The site in question on ClpS, an ATP-dependent Clp protease adapter protein from Sutterella, poses a mixed chemical problem. Oily helical surfaces sit beside aspartates, arginines and loops with exposed backbone, so a binder has to cover nonpolar patches without stranding polar groups. The binder here is an antibody Fv.

Target sequence, possibly a single domain: MTVDSSCGTAAEKERGEERSPDRWMVVFLNDDYTPFDWVIDVLIRIFERTPVDAMTVTRSVHQQGRGIAGVYPRVKALRLVAKCMSEARRDGYPFTCIAVPAEGGGLSL

Starting Fv: VH: QVQLVQSGAEVKKPGSSVKVSCKASGYTDTKKEMHWVRQAPGQGLEWIGYIIPRYGFTEYNQNFKDKATITADESTNTAYMELSSLRSEDTAFYFCARRRGGYSYWGQGTTVTVSS VL: DIQLTQSPSSLSASVGDRVTMSCKSSQSLLDEDLGGSYLAWYQQKPGKAPKLLIYWGSTLKSGVPSRFSGSGSGTDFTLTISSLQPEDIATYYCHQYGRRGTFGGGTKLEIK

Here is the predicted structure of the unmutated complex.
Amino acid sequence: MTVDSSCGTAAEKERGEERSPDRWMVVFLNDDYTPFDWVIDVLIRIFERTPVDAMTVTRSVHQQGRGIAGVYPRVKALRLVAKCMSEARRDGYPFTCIAVPAEGGGLSL
Amino acid sequence: QVQLVQSGAEVKKPGSSVKVSCKASGYTDTKKEMHWVRQAPGQGLEWIGYIIPRYGFTEYNQNFKDKATITADESTNTAYMELSSLRSEDTAFYFCARRRGGYSYWGQGTTVTVSS
Amino acid sequence: DIQLTQSPSSLSASVGDRVTMSCKSSQSLLDEDLGGSYLAWYQQKPGKAPKLLIYWGSTLKSGVPSRFSGSGSGTDFTLTISSLQPEDIATYYCHQYGRRGTFGGGTKLEIK
């Protein structure tokens, strides 16, 4: 977690969203063990993707090593990551997802 | 618990095709993987591929990509594996299995014999 | 692709003996975060489907007799039968159970 309490950070927030990351991508990372049926279920249930969209994201995870589950405000993105990771460990899977800022050169849907 | 019941033994001529079925019963989830495994006579186990029946999502061992076609019918909880252009080396036991931290549930196996 | 090598290919022992067999993986199967290995052991009797004995490297499946145990991690794994019983005659397979799983060649166990 990077928190900047400098005066420059406050001024940047006042000038607009592009200077302050308030949109975060949740990125799913591939592994060789997590079943794709579990990945699809999580995308539908936690990330509220349609079945078609969930399959598309899952194909990206399989073929490209990663896929974007969605884009959310920071607090929500972190909460969804925590819920998803908790369920993965409960179910015994090495599945990993991360939240990264969507600003600038970040991943997109 | 889950029970997997496969179709009966098949005797086929070279050049023909065969379709083996695997019906899941009990508490089953059609969103879960169904795997197929081959065992040639006197040989070890070899993974063929799997399907997620709800979504039709498949993945194949490269060695079987031109030999096997895996399908499913979600309404009957049945997965299928079709073997095409049969040759004598396709003679084997064929199993379906569920993957849950290893293969916890297996079908009883289907013998496919290819002879003239 | 991950290769599994089992040894010995066949093994003969007497009832009551301690029996061990080995499975070696070409790549580590250890999950450093979860602390286990993606390796399973199966017992297969002639004409029957394989039966899962051990998963996660060393976790005994419910209902499997406690004389079976799995040990090792990473690349080197051992299945042990502490006191061989007549009904343990079978071929034993190791398996890395990723989505694209691979099996070892098997160890055939016979009673002397």

Nothing here is measured: the structures are models, and every effect on binding is a computed judgment of the predicted interface. H: and L: mark the antibody's heavy and light chains, each numbered sequentially, while unprefixed residues belong to the target. Each mutant is built on and compared with the incumbent, the best design so far.

## Mutant 1: trimming an acid

Q: What does H:E33→A do in CDR-H1?

A: It is predicted to diminish binding sharply. The glutamate packs against P35 and D37 and makes a backbone hydrogen bond to D37, despite their like charges. Alanine only grazes D37. The pose shifts, parting H:I52 from F36 and H:F57 from R59. In this setting, the lost support seems to outweigh any relief from repulsion.

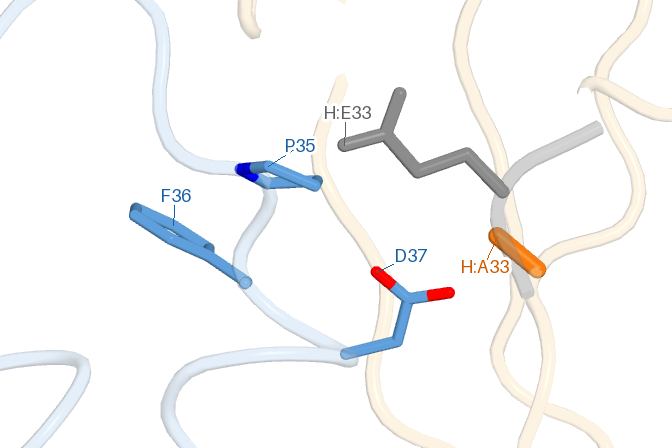
H:E33→A beside target P35, F36 and D37, with the old side chain gray, the new one orange and the target blue. These views use one predicted model apiece and draw its polar contacts as dashes; the text counts only contacts that most of the models share.

## Mutant 2: moving charge in CDR-H2

Q: How does H:Y55→R/H:E59→I fare?

A: The predicted effect is strongly negative. In the incumbent, H:Y55 covers I40, I44, P51 and M55, while H:E59 brushes F36 and H62. The mutant yields no reliable docked arrangement. Arginine looks ill suited to the tyrosine's oily patch, but the two mutations cannot be judged separately.

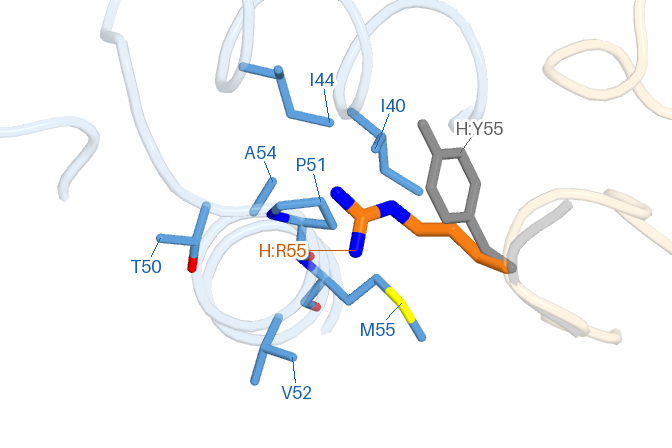
H:Y55→R, overlaid on the earlier pose, near I40, I44, P51 and M55.

## Mutant 3: arginine in CDR-L1

Q: What comes of L:L34→R?

A: It is predicted to boost binding, and becomes the incumbent. Leucine rests against R89 and G92. Arginine keeps the G92 packing and hydrogen-bonds to its backbone. Glycine leaves its main chain accessible, which probably rewards a long hydrogen-bond donor.

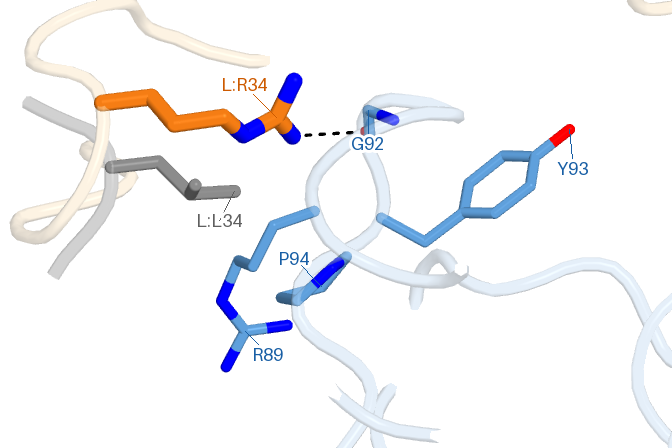
L:L34→R with R89, G92, Y93 and P94.

## Mutant 4: one base for another

Q: Can CDR-L3 take L:R99→K?

A: Predicted binding falls steeply. Arginine hydrogen-bonds to N30 and the backbones of D31, D32 and T34, and packs on D32 and F36. Lysine keeps most of this but merely packs against T34, suggesting that arginine's broad, branched tip matters beyond its charge. Elsewhere, H:E33 and H:Y50 gain contacts, while the H:K31–D41 and H:K32–D37 salt bridges disappear.

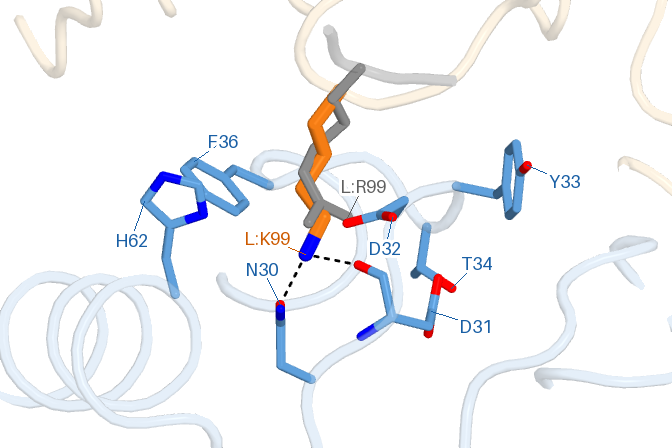
L:R99→K among N30, D31, D32, T34 and F36.

## Mutant 5: valine in CDR-L1

Q: And L:R34→V?

A: This mutation is predicted to diminish binding greatly. Arginine's hydrogen bond and packing at G92 vanish, and valine finds no lasting contact. Both leucine and arginine reach the target from here, so valine is probably too short.

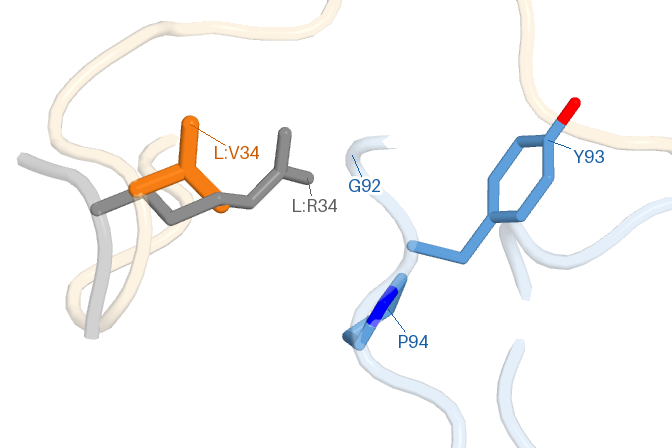
L:R34→V near G92, Y93 and P94.

## Mutant 6: removing a hydroxyl

Q: What happens with H:Y55→F in CDR-H2?

A: The predicted effect is neutral, so the incumbent stays. Phenylalanine still packs on I40 and M55, though no longer on I44. H:F57 picks up H62, and H:K31 loses its bridge to D41. The ring appears to do the useful work, with little help from the hydroxyl.

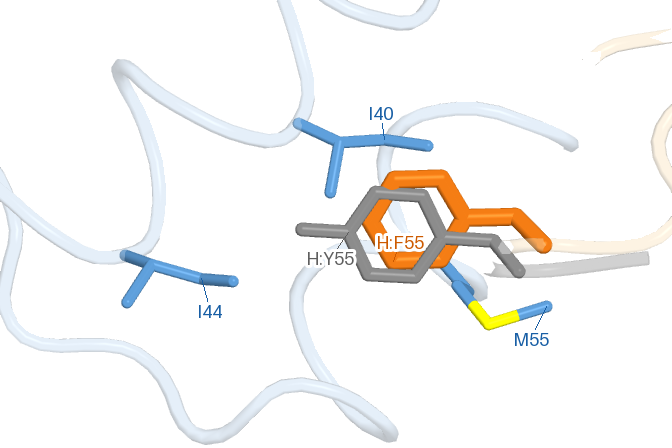
H:Y55→F against I40, I44 and M55.

## Mutant 7: histidine in CDR-H2

Q: Where does H:E59→H lead?

A: To a large drop in predicted binding. Glutamate packs on H62, and histidine touches both H62 and F36. Other heavy-chain residues gain some packing, but H:I52 leaves F36 and the salt bridges from H:K31 and H:K32 break. The ring may unsettle its neighbors, though the local contacts alone do not explain the result.

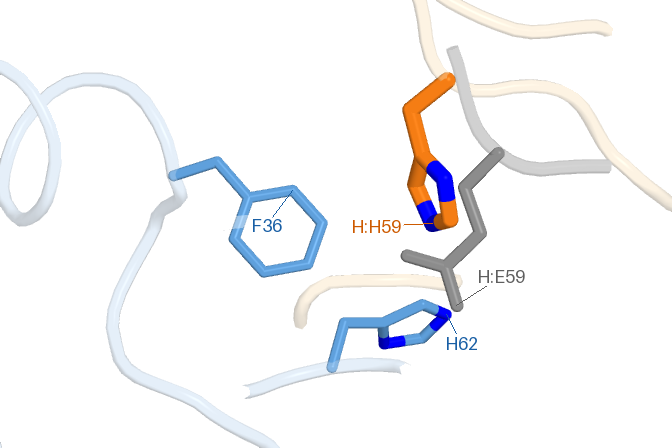
H:E59→H beside F36 and H62.

## Mutant 8: an acid in CDR-L3

Q: Does L:Y97→D make a difference?

A: Predicted binding is essentially unchanged, and the mutation is not kept. Either residue only skims Y33. H:E33 and H:Y55 gain contacts, while H:K31 and H:K32 again lose their salt bridges. Since that loss is tolerated here, it is unlikely to be the whole explanation for mutants 4 and 7.

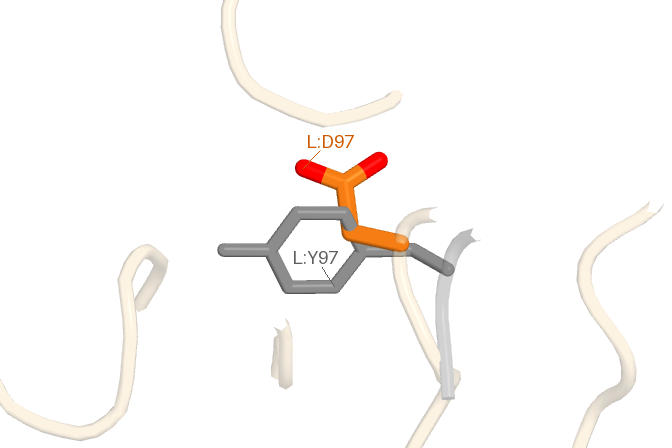
L:Y97→D, with no target residue close enough to draw.

## Mutant 9: replacing two bases

Q: What about H:K31→H/L:R99→V, in CDR-H1 and CDR-L3?

A: Together they are predicted to diminish binding severely. The lysine bridges to D41 and the arginine engages the loop from N30 to T34, but the mutant has no trustworthy pose. Valine's side chain cannot hydrogen-bond, and mutant 4 makes L:R99 the likelier source of trouble, although this pair does not isolate it.

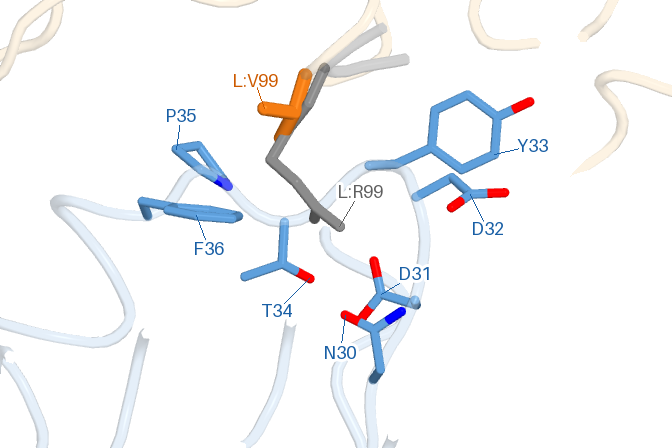
L:R99→V near N30, D31, D32, T34 and F36.

## Mutant 10: a shorter acid and a base

Q: How do CDR-H1 and CDR-H2 respond to H:E33→D/H:Y55→R?

A: The predicted effect is heavily negative. Aspartate loses the glutamate's backbone hydrogen bond to D37 and makes no stable contact. Arginine keeps I40 and forms a salt bridge with D37, but gives up the tyrosine's I44 and M55. H:K31 and H:E59 gain contacts, whereas H:K32 loses D37 and H:F57 leaves T58 and R59. The new bridge apparently cannot repay the combined losses.

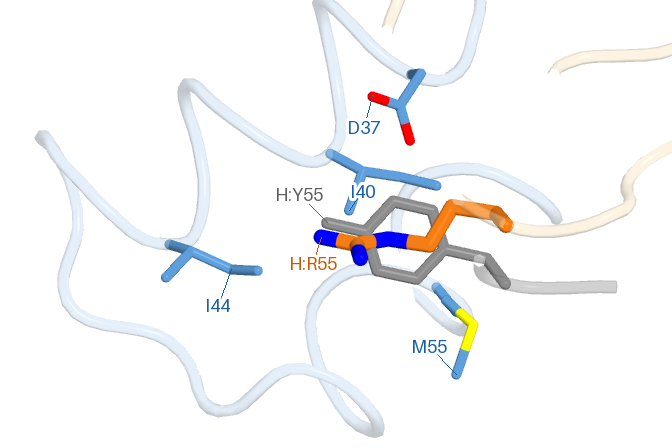
H:Y55→R with D37, I40, I44 and M55.

## Mutant 11: one smaller, one larger

Q: What follows from H:E33→A/H:G101→H, in CDR-H1 and CDR-H3?

A: The pair is predicted to boost binding, and both mutations enter the incumbent. Alanine now keeps the backbone hydrogen bond to D37 while removing the nearby like charge. Where glycine had no steady partner, histidine hydrogen-bonds to the D91 backbone and packs on G92 and Y93. H:Y55 adds P51 and H:F57 adds I40 and M55, though both lysine salt bridges and the H:I52–F36 contact go.

The contrast with mutant 1 suggests that context matters. Histidine, or the L:R34 acquired since, may steady the pose enough to make alanine acceptable, but neither new mutation can take sole credit.

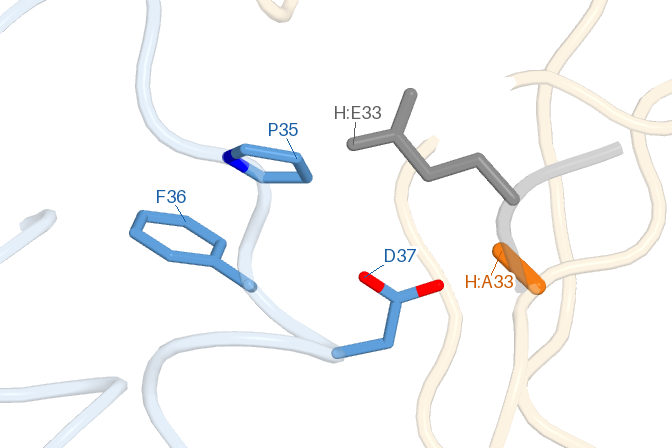
H:E33→A next to P35, F36 and D37.

## Mutant 12: glutamate in CDR-L1

Q: What is the effect of L:L29→E?

A: The prediction is flat, and the incumbent stands. Leucine hardly reaches Y33, while glutamate hydrogen-bonds to it. A bond at the rim may gain little over the bonds both groups could make with water.

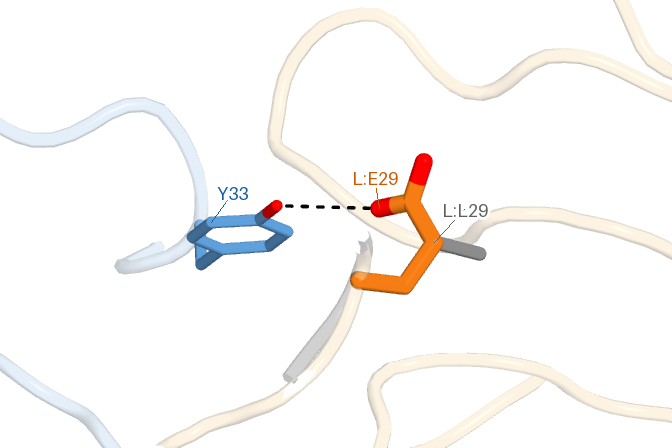
L:L29→E beside Y33.

## Mutant 13: reshaping CDR-H2

Q: How does H:I52→R/H:F57→V turn out?

A: Predicted binding suffers badly. H:I52 packs on D37, and H:F57 spans F36, I40, M55, T58 and R59. The mutant settles into no convincing pose. Valine probably cannot cover the ring's footprint, and arginine may crowd the interface, but their shares are unknown.

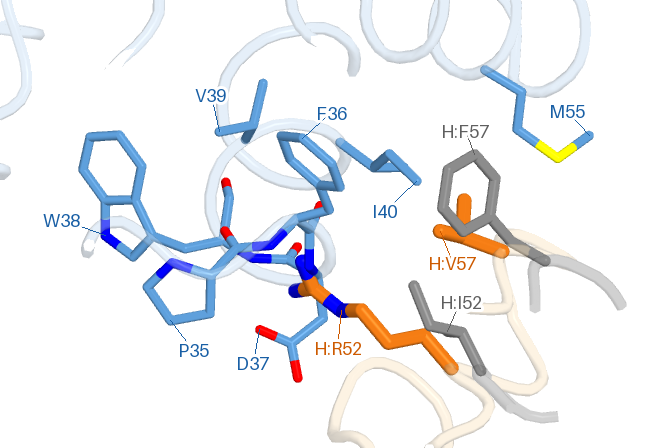
H:I52→R/H:F57→V, overlaid on the earlier pose, near F36, D37, I40 and M55.

## Mutant 14: one carbon fewer

Q: What does H:I52→V change in CDR-H2?

A: The predicted effect is negligible, and isoleucine stays. Both side chains pack on D37, so the extra carbon seems dispensable.

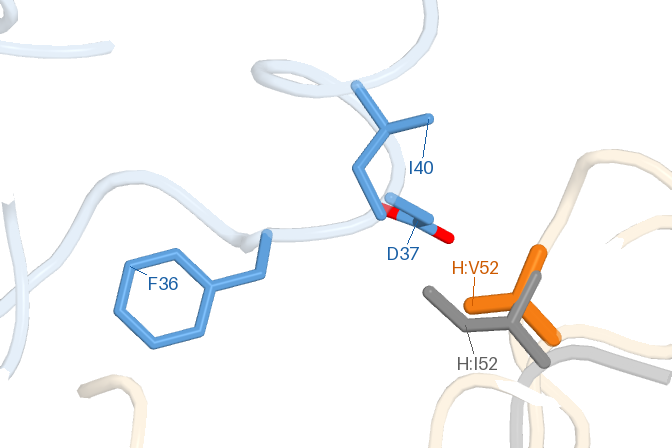
H:I52→V with F36, D37 and I40.

## Mutant 15: tyrosine in CDR-L1

Q: What results from L:D31→Y?

A: The predicted effect is positive, making this the incumbent. Aspartate scarcely meets P94. Tyrosine packs along G92, Y93 and P94 and hydrogen-bonds to the Y93 backbone. L:D33 also gains packing and a salt bridge with R89, and L:W56 reaches G92. A ring with a polar tip seems well matched to this loop's nonpolar surface and open backbone.

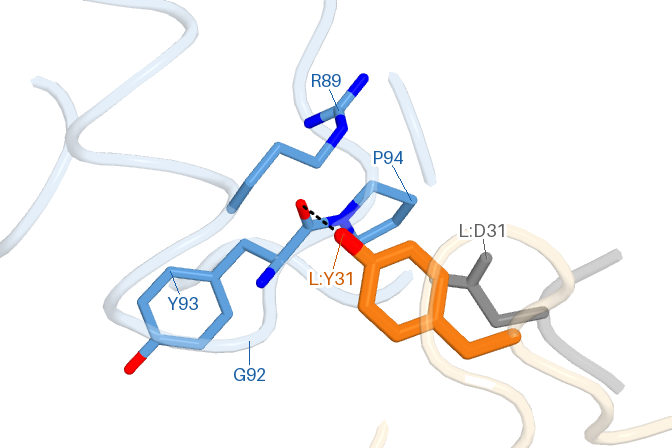
L:D31→Y alongside R89, G92, Y93 and P94.

## What the target wants

Mutant 15 is the best design overall, carrying H:E33→A/H:G101→H/L:D31→Y/L:L34→R. Its interface is modelled with confidence, and its predicted binding is far better than the starting design's.

Final Fv: VH: QVQLVQSGAEVKKPGSSVKVSCKASGYTDTKKAMHWVRQAPGQGLEWIGYIIPRYGFTEYNQNFKDKATITADESTNTAYMELSSLRSEDTAFYFCARRRHGYSYWGQGTTVTVSS VL: DIQLTQSPSSLSASVGDRVTMSCKSSQSLLYEDRGGSYLAWYQQKPGKAPKLLIYWGSTLKSGVPSRFSGSGSGTDFTLTISSLQPEDIATYYCHQYGRRGTFGGGTKLEIK

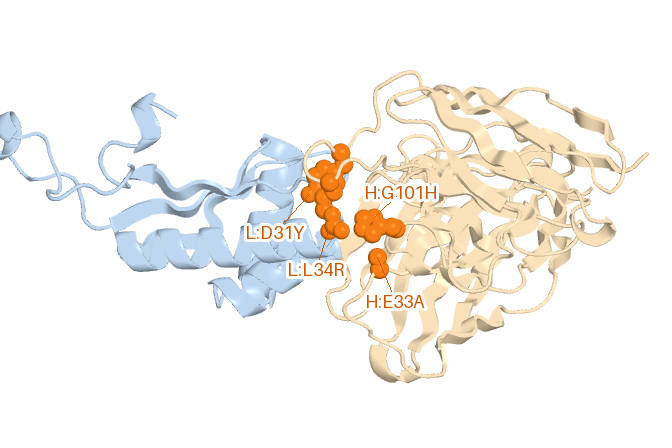
The final complex, with the target pale blue, the binder pale orange and side chains that differ from the start as orange spheres.

The predictions favor aromatic cover for the oily helical patch: tyrosine or phenylalanine at H:55 over I40 and M55, with H:F57 extending across F36, T58 and R59. Beside D37, isoleucine or valine serves at H:52. At the acidic loop around D31 and D32, they favor arginine at L:99, where even lysine falls well short.

Every accepted mutant adds a backbone hydrogen bond in the stretch from R89 to P94. Here the models favor side chains that both reach and donate: L:Y31, L:R34 and, in combination with H:A33, H:H101. In the final model, L:R34 bonds to the R89 backbone, L:Y38 and L:W56 add packing, and L:D33 and H:R100 form salt bridges with R89 and D91, respectively.

The predictions argue against a short side chain at L:34, histidine at H:59, and shrinking H:E33 without support elsewhere. Replacing either CDR-H2 ring with a nonaromatic residue also looks risky, though that evidence comes only from paired mutations.